# Substitutions in a minibinder against a bacterial HNH nuclease domain-containing protein

Target, an HNH nuclease domain-containing protein from Bacteria: MAKITPAMAKNTIKRSLRAIVDRELTYPEKAAIWTYFSSRCAYCGGELARMAREGHMDHLVPVQCGGTNHISNRVLSCPRCNGDEKREADWRSFIERKVSDPAQRLERTERIEAWVKEHSHLQEPVDEAALMIQVAEVCKAFDAAVAALKGKV

Starting binder: MSKKEKIEEVFKQYLKILKIFKKMIKNAKKALKNAEQGDEEDKEEPEKRLKELYMLLNFMQDIPYSNLKKILKQ

The two are predicted to dock like this:
Amino acid sequence: MAKITPAMAKNTIKRSLRAIVDRELTYPEKAAIWTYFSSRCAYCGGELARMAREGHMDHLVPVQCGGTNHISNRVLSCPRCNGDEKREADWRSFIERKVSDPAQRLERTERIEAWVKEHSHLQEPVDEAALMIQVAEVCKAFDAAVAALKGKV
Amino acid sequence: MSKKEKIEEVFKQYLKILKIFKKMIKNAKKALKNAEQGDEEDKEEPEKRLKELYMLLNFMQDIPYSNLKKILKQ
């Protein structure tokens, strides 16, 4: 049995509470993304094999920059664009660098913008400050319950 | 604070944390069910959360009820 530590408990509570307010994509949502982008990388246009796990659900606004898991912030990308080249760059700037043909740049930019516009009004914002307060409150309650039950009454 | 008040506070605190854990567990189960329709990679995080939440819940439930019984007898 894995050892329970305060750090493990806090990490589990934090990840679990975040997953409630910033939930992961569902299978139908992933399928909708694959269909909308025609199984091609949103950035470079390269064909991706869905069954071979060649596509990733890239965050348009990176998590490090406050981006959420919401479908409006997610696009289909190849591993190279997602992991190697775009990283934390602005996606519009990335397309400018990646795609030399102006007509293709415009098409891909507009396709992503239309996706965002279609879904952005459905997005529920994540209040990071409120989340961290809730994490602290749940951790405090957990510690108090453990202390009470272990005989510190 | 009376013995009754101490017991009520412990019970209130315990119920509060159980309610929150139930919500977190329900969310993890929902995420895992959605992942079963997709890739195995999608199962890793919700499965880990679910296992860890049950470990924490069992840890709380394994703490002896004898402390509550002591309070009741006092």
């Amino acid at each position: 049995m894995a050892k329970i530590t305060p750090a493990m408990a806090k990490n589990t509570i934090k990840r679990s509470l975040r997953a409630i307010v910033d939930r992961e994509l569902t299978y139908p949502e992933k399928a909708a993304i694959w269909t909308y982008f025609s199984s091609r990388c949103a950035y470079c246009g390269g064909e991706l094999a869905r069954m071979a796990r060649e596509g990733h659900m890239d965050h348009l606004v990176p998590v490090q920059c406050g981006g959420t898991n919401h479908i409006s912030n997610r696009v289909l990308s190849c591993p190279r664009c997602n992991g190697d080249e775009k990283r934390e760059a602005d996606w519009r700037s990335f397309i400018e660098r990646k795609v030399s043909d102006p007509a293709q740049r415009l098409e891909r930019t507009e396709r992503i913008e239309a996706w965002v516009k279609e879904h952005s009004h459905l997005q529920e914002p994540v209040d990071e400050a409120a989340l961290m307060i809730q994490v602290a409150e749940v951790c405090k309650a957990f510690d108090a319950a453990v202390a009470a039950l272990k005989g510190k009454v | 604070m009376s013995k009754k008040e101490k017991i009520e506070e412990v019970f209130k605190q315990y119920l509060k944390i159980l309610k929150i854990f139930k919500k977190m567990i329900k969310n993890a189960k929902k995420a895992l069910k959605n992942a079963e329709q997709g890739d195995e990679e999608d199962k890793e995080e919700p499965e880990k959360r679910l296992k860890e939440l049950y470990m924490l819940l069992n840890f709380m439930q394994d703490i002896p009820y004898s402390n509550l019984k002591k309070i009741l007898k006092q």

Every structure and binding outcome here is a computed prediction, and none comes from an experiment.

## The nonpolar face and its rim

The first variant adds Q13V and F21W to the starting binder, the initial baseline, and predicted affinity is essentially unchanged. Binder Q13 only grazes target A141 and A144, whereas valine rests against target A145. Tryptophan keeps the contact of F21 with target I13 and also reaches target F142. The extra nonpolar contact brings no net gain, so the baseline stays.

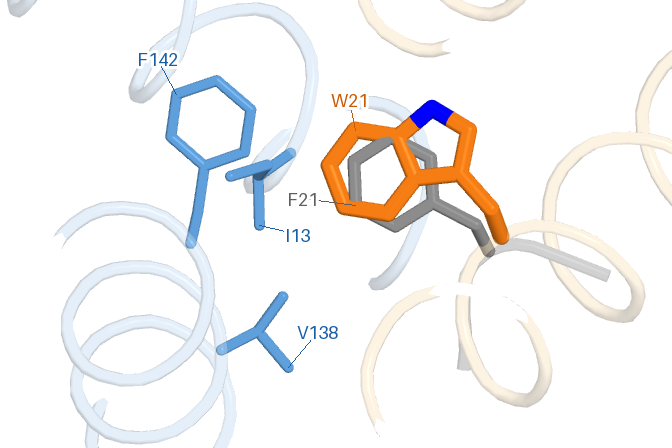
F21W near target I13, V138 and F142, with the old side chain in gray, the new one in orange and target residues in blue. In every panel, a dashed line is a polar contact in that particular model; only those that persist from model to model count as bonds in the text.

With E45Q and L56Q, computed binding goes down sharply, and no reliable complex forms in the model. In the baseline, binder E45 makes a salt bridge with target R15, and binder L56 sits among target I4, M8, A9, T12 and F142. The pair removes a complementary charge and puts a polar amide in a largely nonpolar site. Either could be responsible.

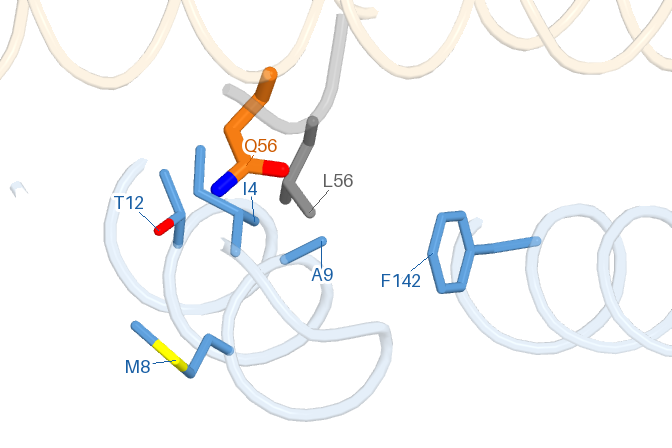
L56Q with target I4, M8, A9, T12 and F142.

The variant carrying N27L and Q37F ranks lower. Binder N27 touches target A19 and I20, but leucine retains only the latter. Phenylalanine lies against target Y27 just as glutamine does, while binder D39 loses touch with target R53. Making these positions more hydrophobic appears to win no new partners.

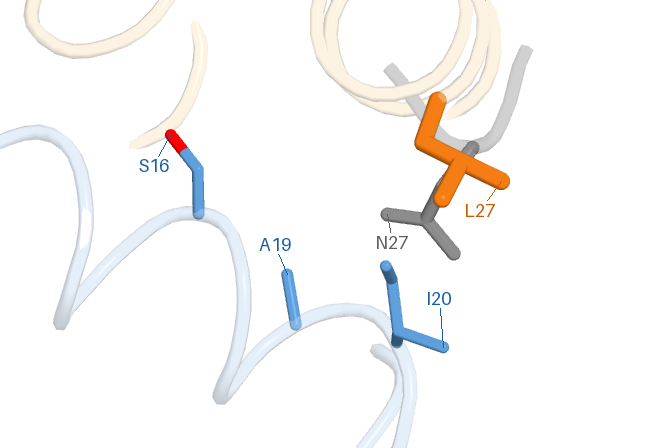
N27L beside target S16, A19 and I20.

Pairing Q37F with L56E has a strongly negative predicted effect and leaves the binder without a dependable placement. Since the previous variant still docks with Q37F, suspicion falls on L56E. Burying a carboxylate where leucine meets target I4, A9 and F142 would strip it of water without supplying a countercharge.

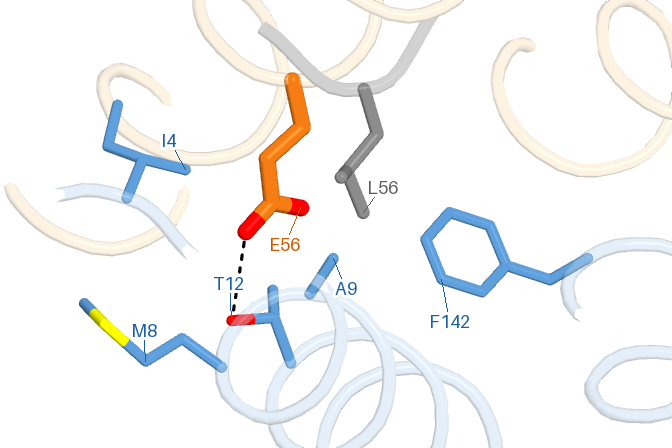
L56E with target I4, M8, A9, T12 and F142.

F21L and E52A together are predicted to diminish binding greatly. Unlike phenylalanine, leucine at binder position 21 holds no lasting contact with target I13. Alanine still touches target T12, but gives up the hydrogen bond that E52 makes to it, along with a salt bridge to target R15 and contact with target M8. Both smaller side chains shed interactions, so the cost cannot be assigned to one.

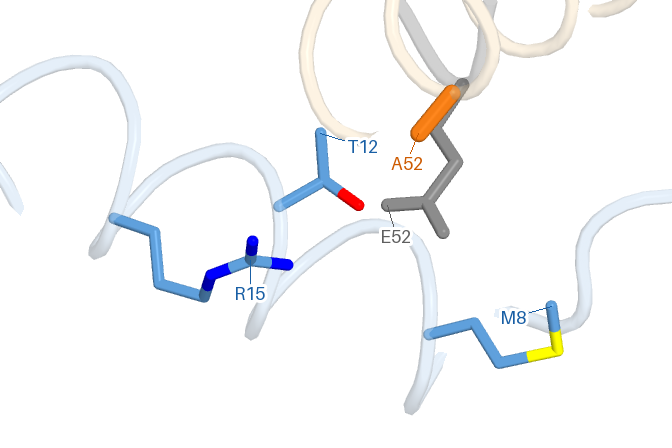
E52A near target M8, T12 and R15.

Predicted affinity decreases steeply with I17E and E40D, and the binding mode becomes uncertain. Binder I17 lies against target A141 and F142, while binder E40 merely brushes target R53. A new charge on that nonpolar patch is a likelier cause than the shortening of a peripheral acid.

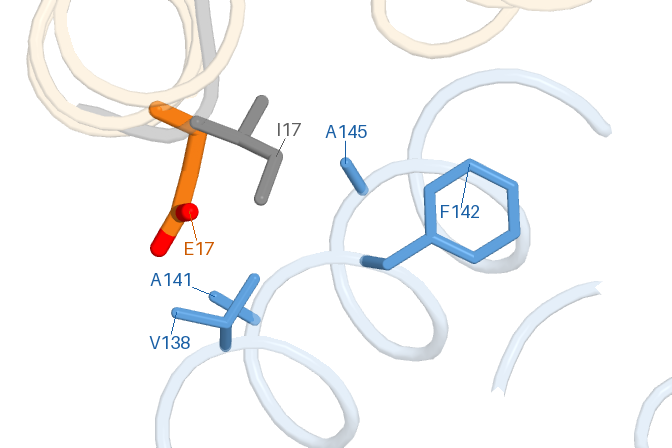
I17E, overlaid on the baseline pose, with target V138, A141, F142 and A145.

## The second helix and the loop before it

Q13Y with N67V leaves computed binding about level, and neither is retained. Tyrosine makes fuller contact with target A141 than Q13 does. Binder N67 rests on target L149 and hydrogen-bonds to its backbone, whereas valine only skims target A148. Either that hydrogen bond is dispensable or the tyrosine offsets its loss.

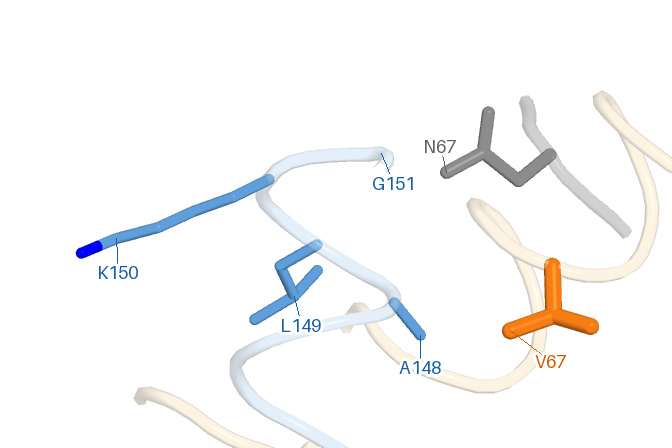
N67V near target A148, L149, K150 and G151.

A variant with R49P and N67Y ranks far lower and yields no trustworthy pose. Binder R49 normally lies along target R15 and S16. Proline lacks a backbone amide hydrogen and probably distorts the helix there. Tyrosine also replaces the asparagine at target L149, although the N67V variant suggests that this asparagine can be spared.

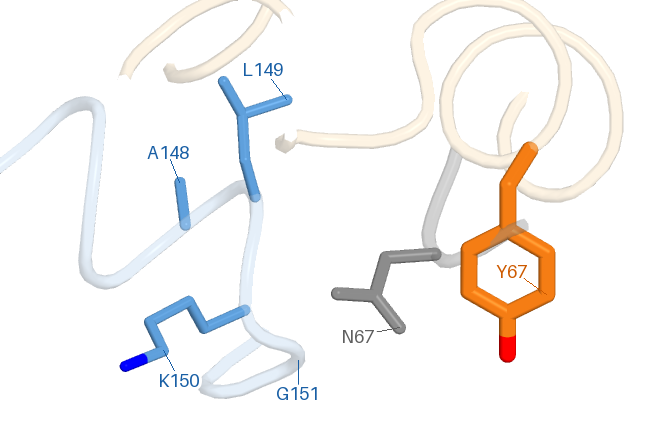
N67Y, overlaid on the baseline pose, with target A148, L149, K150 and G151.

For F21H, M55L and L56N, the predicted effect is severely negative, with no well-defined complex. The original binder residues cover nonpolar surface: F21 at target I13, M55 at target A2 and M8, and L56 at the site bordered by target I4 and F142. The result echoes the other polar replacements of L56, though histidine also adds polarity and may share the blame.

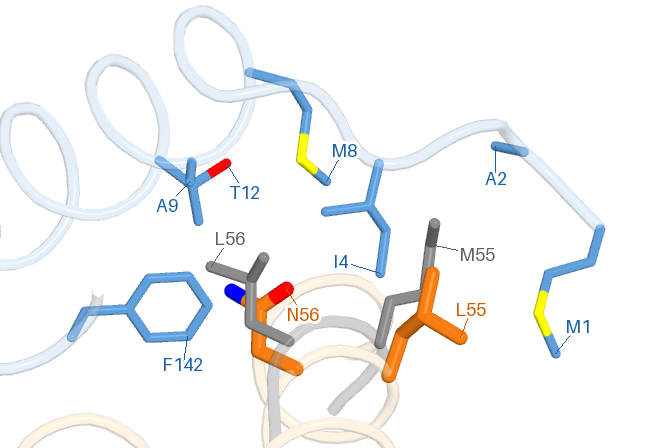
L56N and M55L, overlaid on the baseline pose, with target residues including A2, I4, M8, T12 and F142.

Introducing D39S and L68F makes no appreciable difference to predicted affinity. Serine in the binder's loop touches target R53 as aspartate does, and binder position 68 has no persistent target contact with either side chain. Both positions seem tolerant, and the starting sequence remains the baseline.

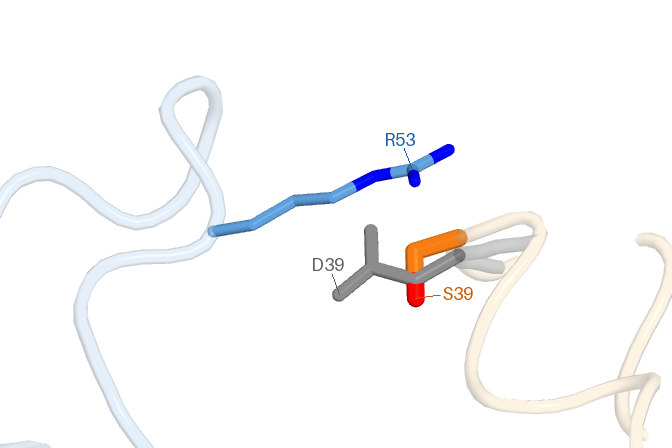
D39S beside target R53.

## Contacts from target Y27 to target A148

The combination of N34D, M60L and N67M is predicted to boost binding. Aspartate keeps the contact of N34 with target T26 and adds a hydrogen bond to the backbone of target Y27, a natural role for a short carboxylate. Leucine takes over from M60 against target F142. M67 exchanges the asparagine's interactions with target L149 for contact with target A148, and binder E41 gains a salt bridge to target R53. No substitution is tested alone, and all three enter the baseline.

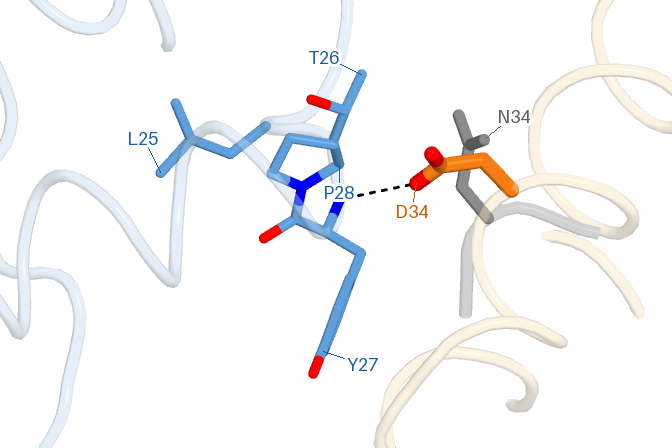
N34D with target L25, T26, Y27 and P28.

Against this new baseline, D34L and E45D send computed binding far down. Leucine cannot accept the hydrogen bond from the target Y27 backbone and only brushes target L25, Y27 and K30. D45 preserves the salt bridge to target R15, but the one between binder E41 and target R53 disappears. The lost polar interactions are a plausible cause, though the shorter acid at position 45 may also matter.

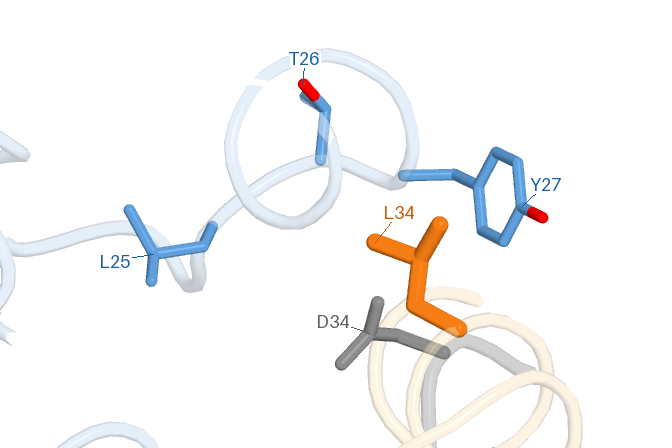
D34L near target L25, T26 and Y27, with the previous binder overlaid on the variant's pose.

With L56Y and K70L, predicted affinity decreases markedly. Tyrosine keeps the leucine's neighbors, target I4, A9, T12 and F142, and even hydrogen-bonds to the backbone of target A9. Binder M55 loses target A2, and position 70 makes no stable contact before or after. These contacts do not explain so large a drop, but the ring may be too bulky for the site.

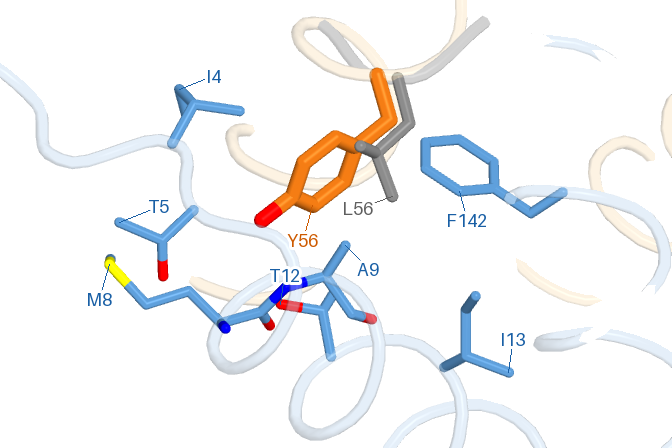
L56Y among target residues including I4, A9, T12, I13 and F142.

N27M combined with R49T also ranks much lower. Methionine touches target I20 just as N27 does. Binder R49 extends across target R15, S16 and A19, whereas threonine offers only a hydrogen bond to R15. The arginine's long chain may provide useful coverage despite the like charge nearby, and threonine, like proline, is less suited to a helix.

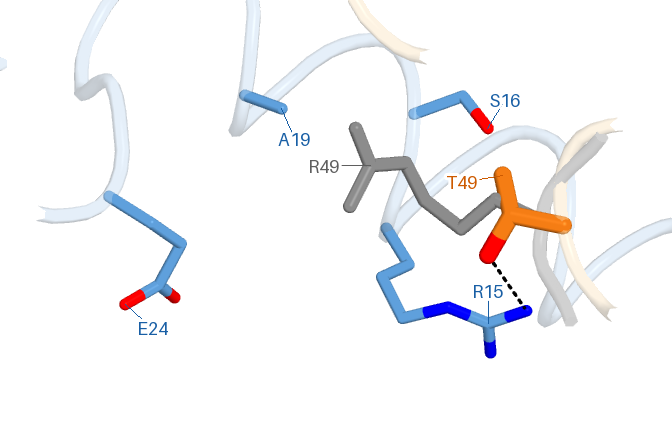
R49T with target R15, S16, A19 and E24.

## The surface around target F142 and L149

The predicted effect of I17M with L56I is positive. In the baseline, binder I17 touches target A141, and the longer, flexible methionine reaches target F142 as well. Isoleucine keeps the contacts of L56 with target I4, A9, T12 and F142, supplying the same nonpolar volume in a different shape. Binder K70 also gains a hydrogen bond to the backbone of target A148. The individual contributions are unresolved, and both substitutions join the baseline.

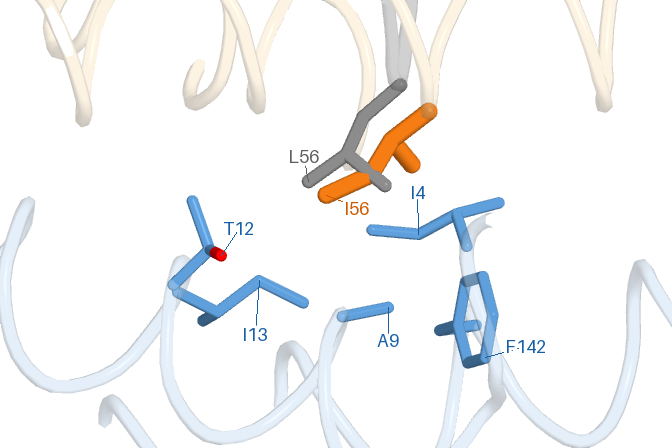
L56I with target I4, A9, T12, I13 and F142.

Computed binding goes down with Q13Y, K30E and I63E. Tyrosine again settles against target A141, and binder position 30 stays without a regular partner. Glutamate occupies the place of I63 against target A145 and L149, putting a charge on nonpolar surface. That mismatch may outweigh a new salt bridge between binder K16 and target E137. The variant is not carried forward.

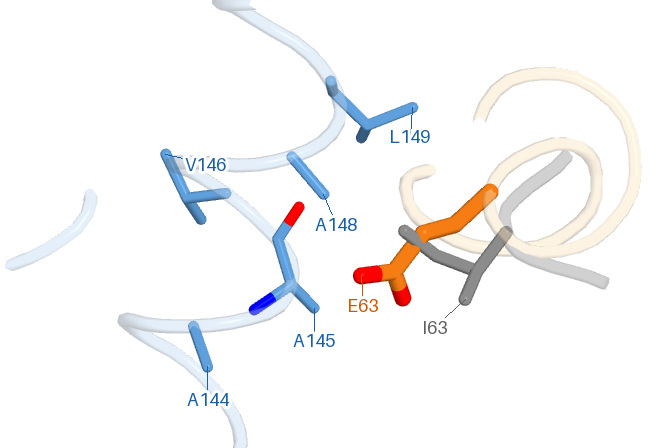
I63E near target A144, A145, V146, A148 and L149.

## The interface as a whole

The best design carries I17M, N34D, L56I, M60L and N67M. It ranks higher than the starting binder, and its interface is predicted with confidence.

Final binder: MSKKEKIEEVFKQYLKMLKIFKKMIKNAKKALKDAEQGDEEDKEEPEKRLKELYMILNFLQDIPYSMLKKILKQ

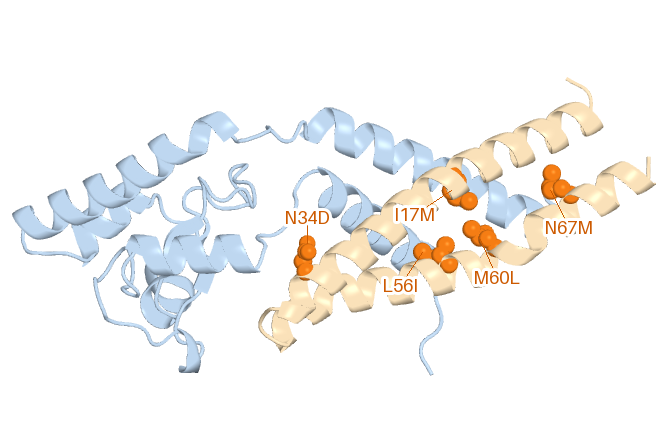
The final complex, with the target in pale blue, the binder in pale orange and the substituted side chains as orange spheres.

The predictions favor a continuous nonpolar face on the binder's two helices. M17, I56 and L60 converge on target F142, F21 meets target I13, M24 covers target S16 and L17, and I63 lies against target A145 and L149. Position 56 appears to want a medium-sized aliphatic side chain, since the variants with glutamine, glutamate, asparagine or tyrosine there all rank far lower. Position 21 seems best kept large and aromatic.

Around that face, the models favor acids opposite the target's basic residues: binder E45 and E52 at target R15, D42 at target K30 and D39 at target R53, although serine is tolerated at 39. Binder E52 also hydrogen-bonds to target T12, and a long side chain appears useful at binder position 49. Aspartate is preferred over leucine at 34, though neither D34 nor M67 shows a steady contact in the final model.

The predictions argue against charge at binder positions 17, 56 and 63, proline or threonine at 49, and hydrophobic replacements at 27 and 37. Because every variant combines substitutions, each of these preferences is an inference.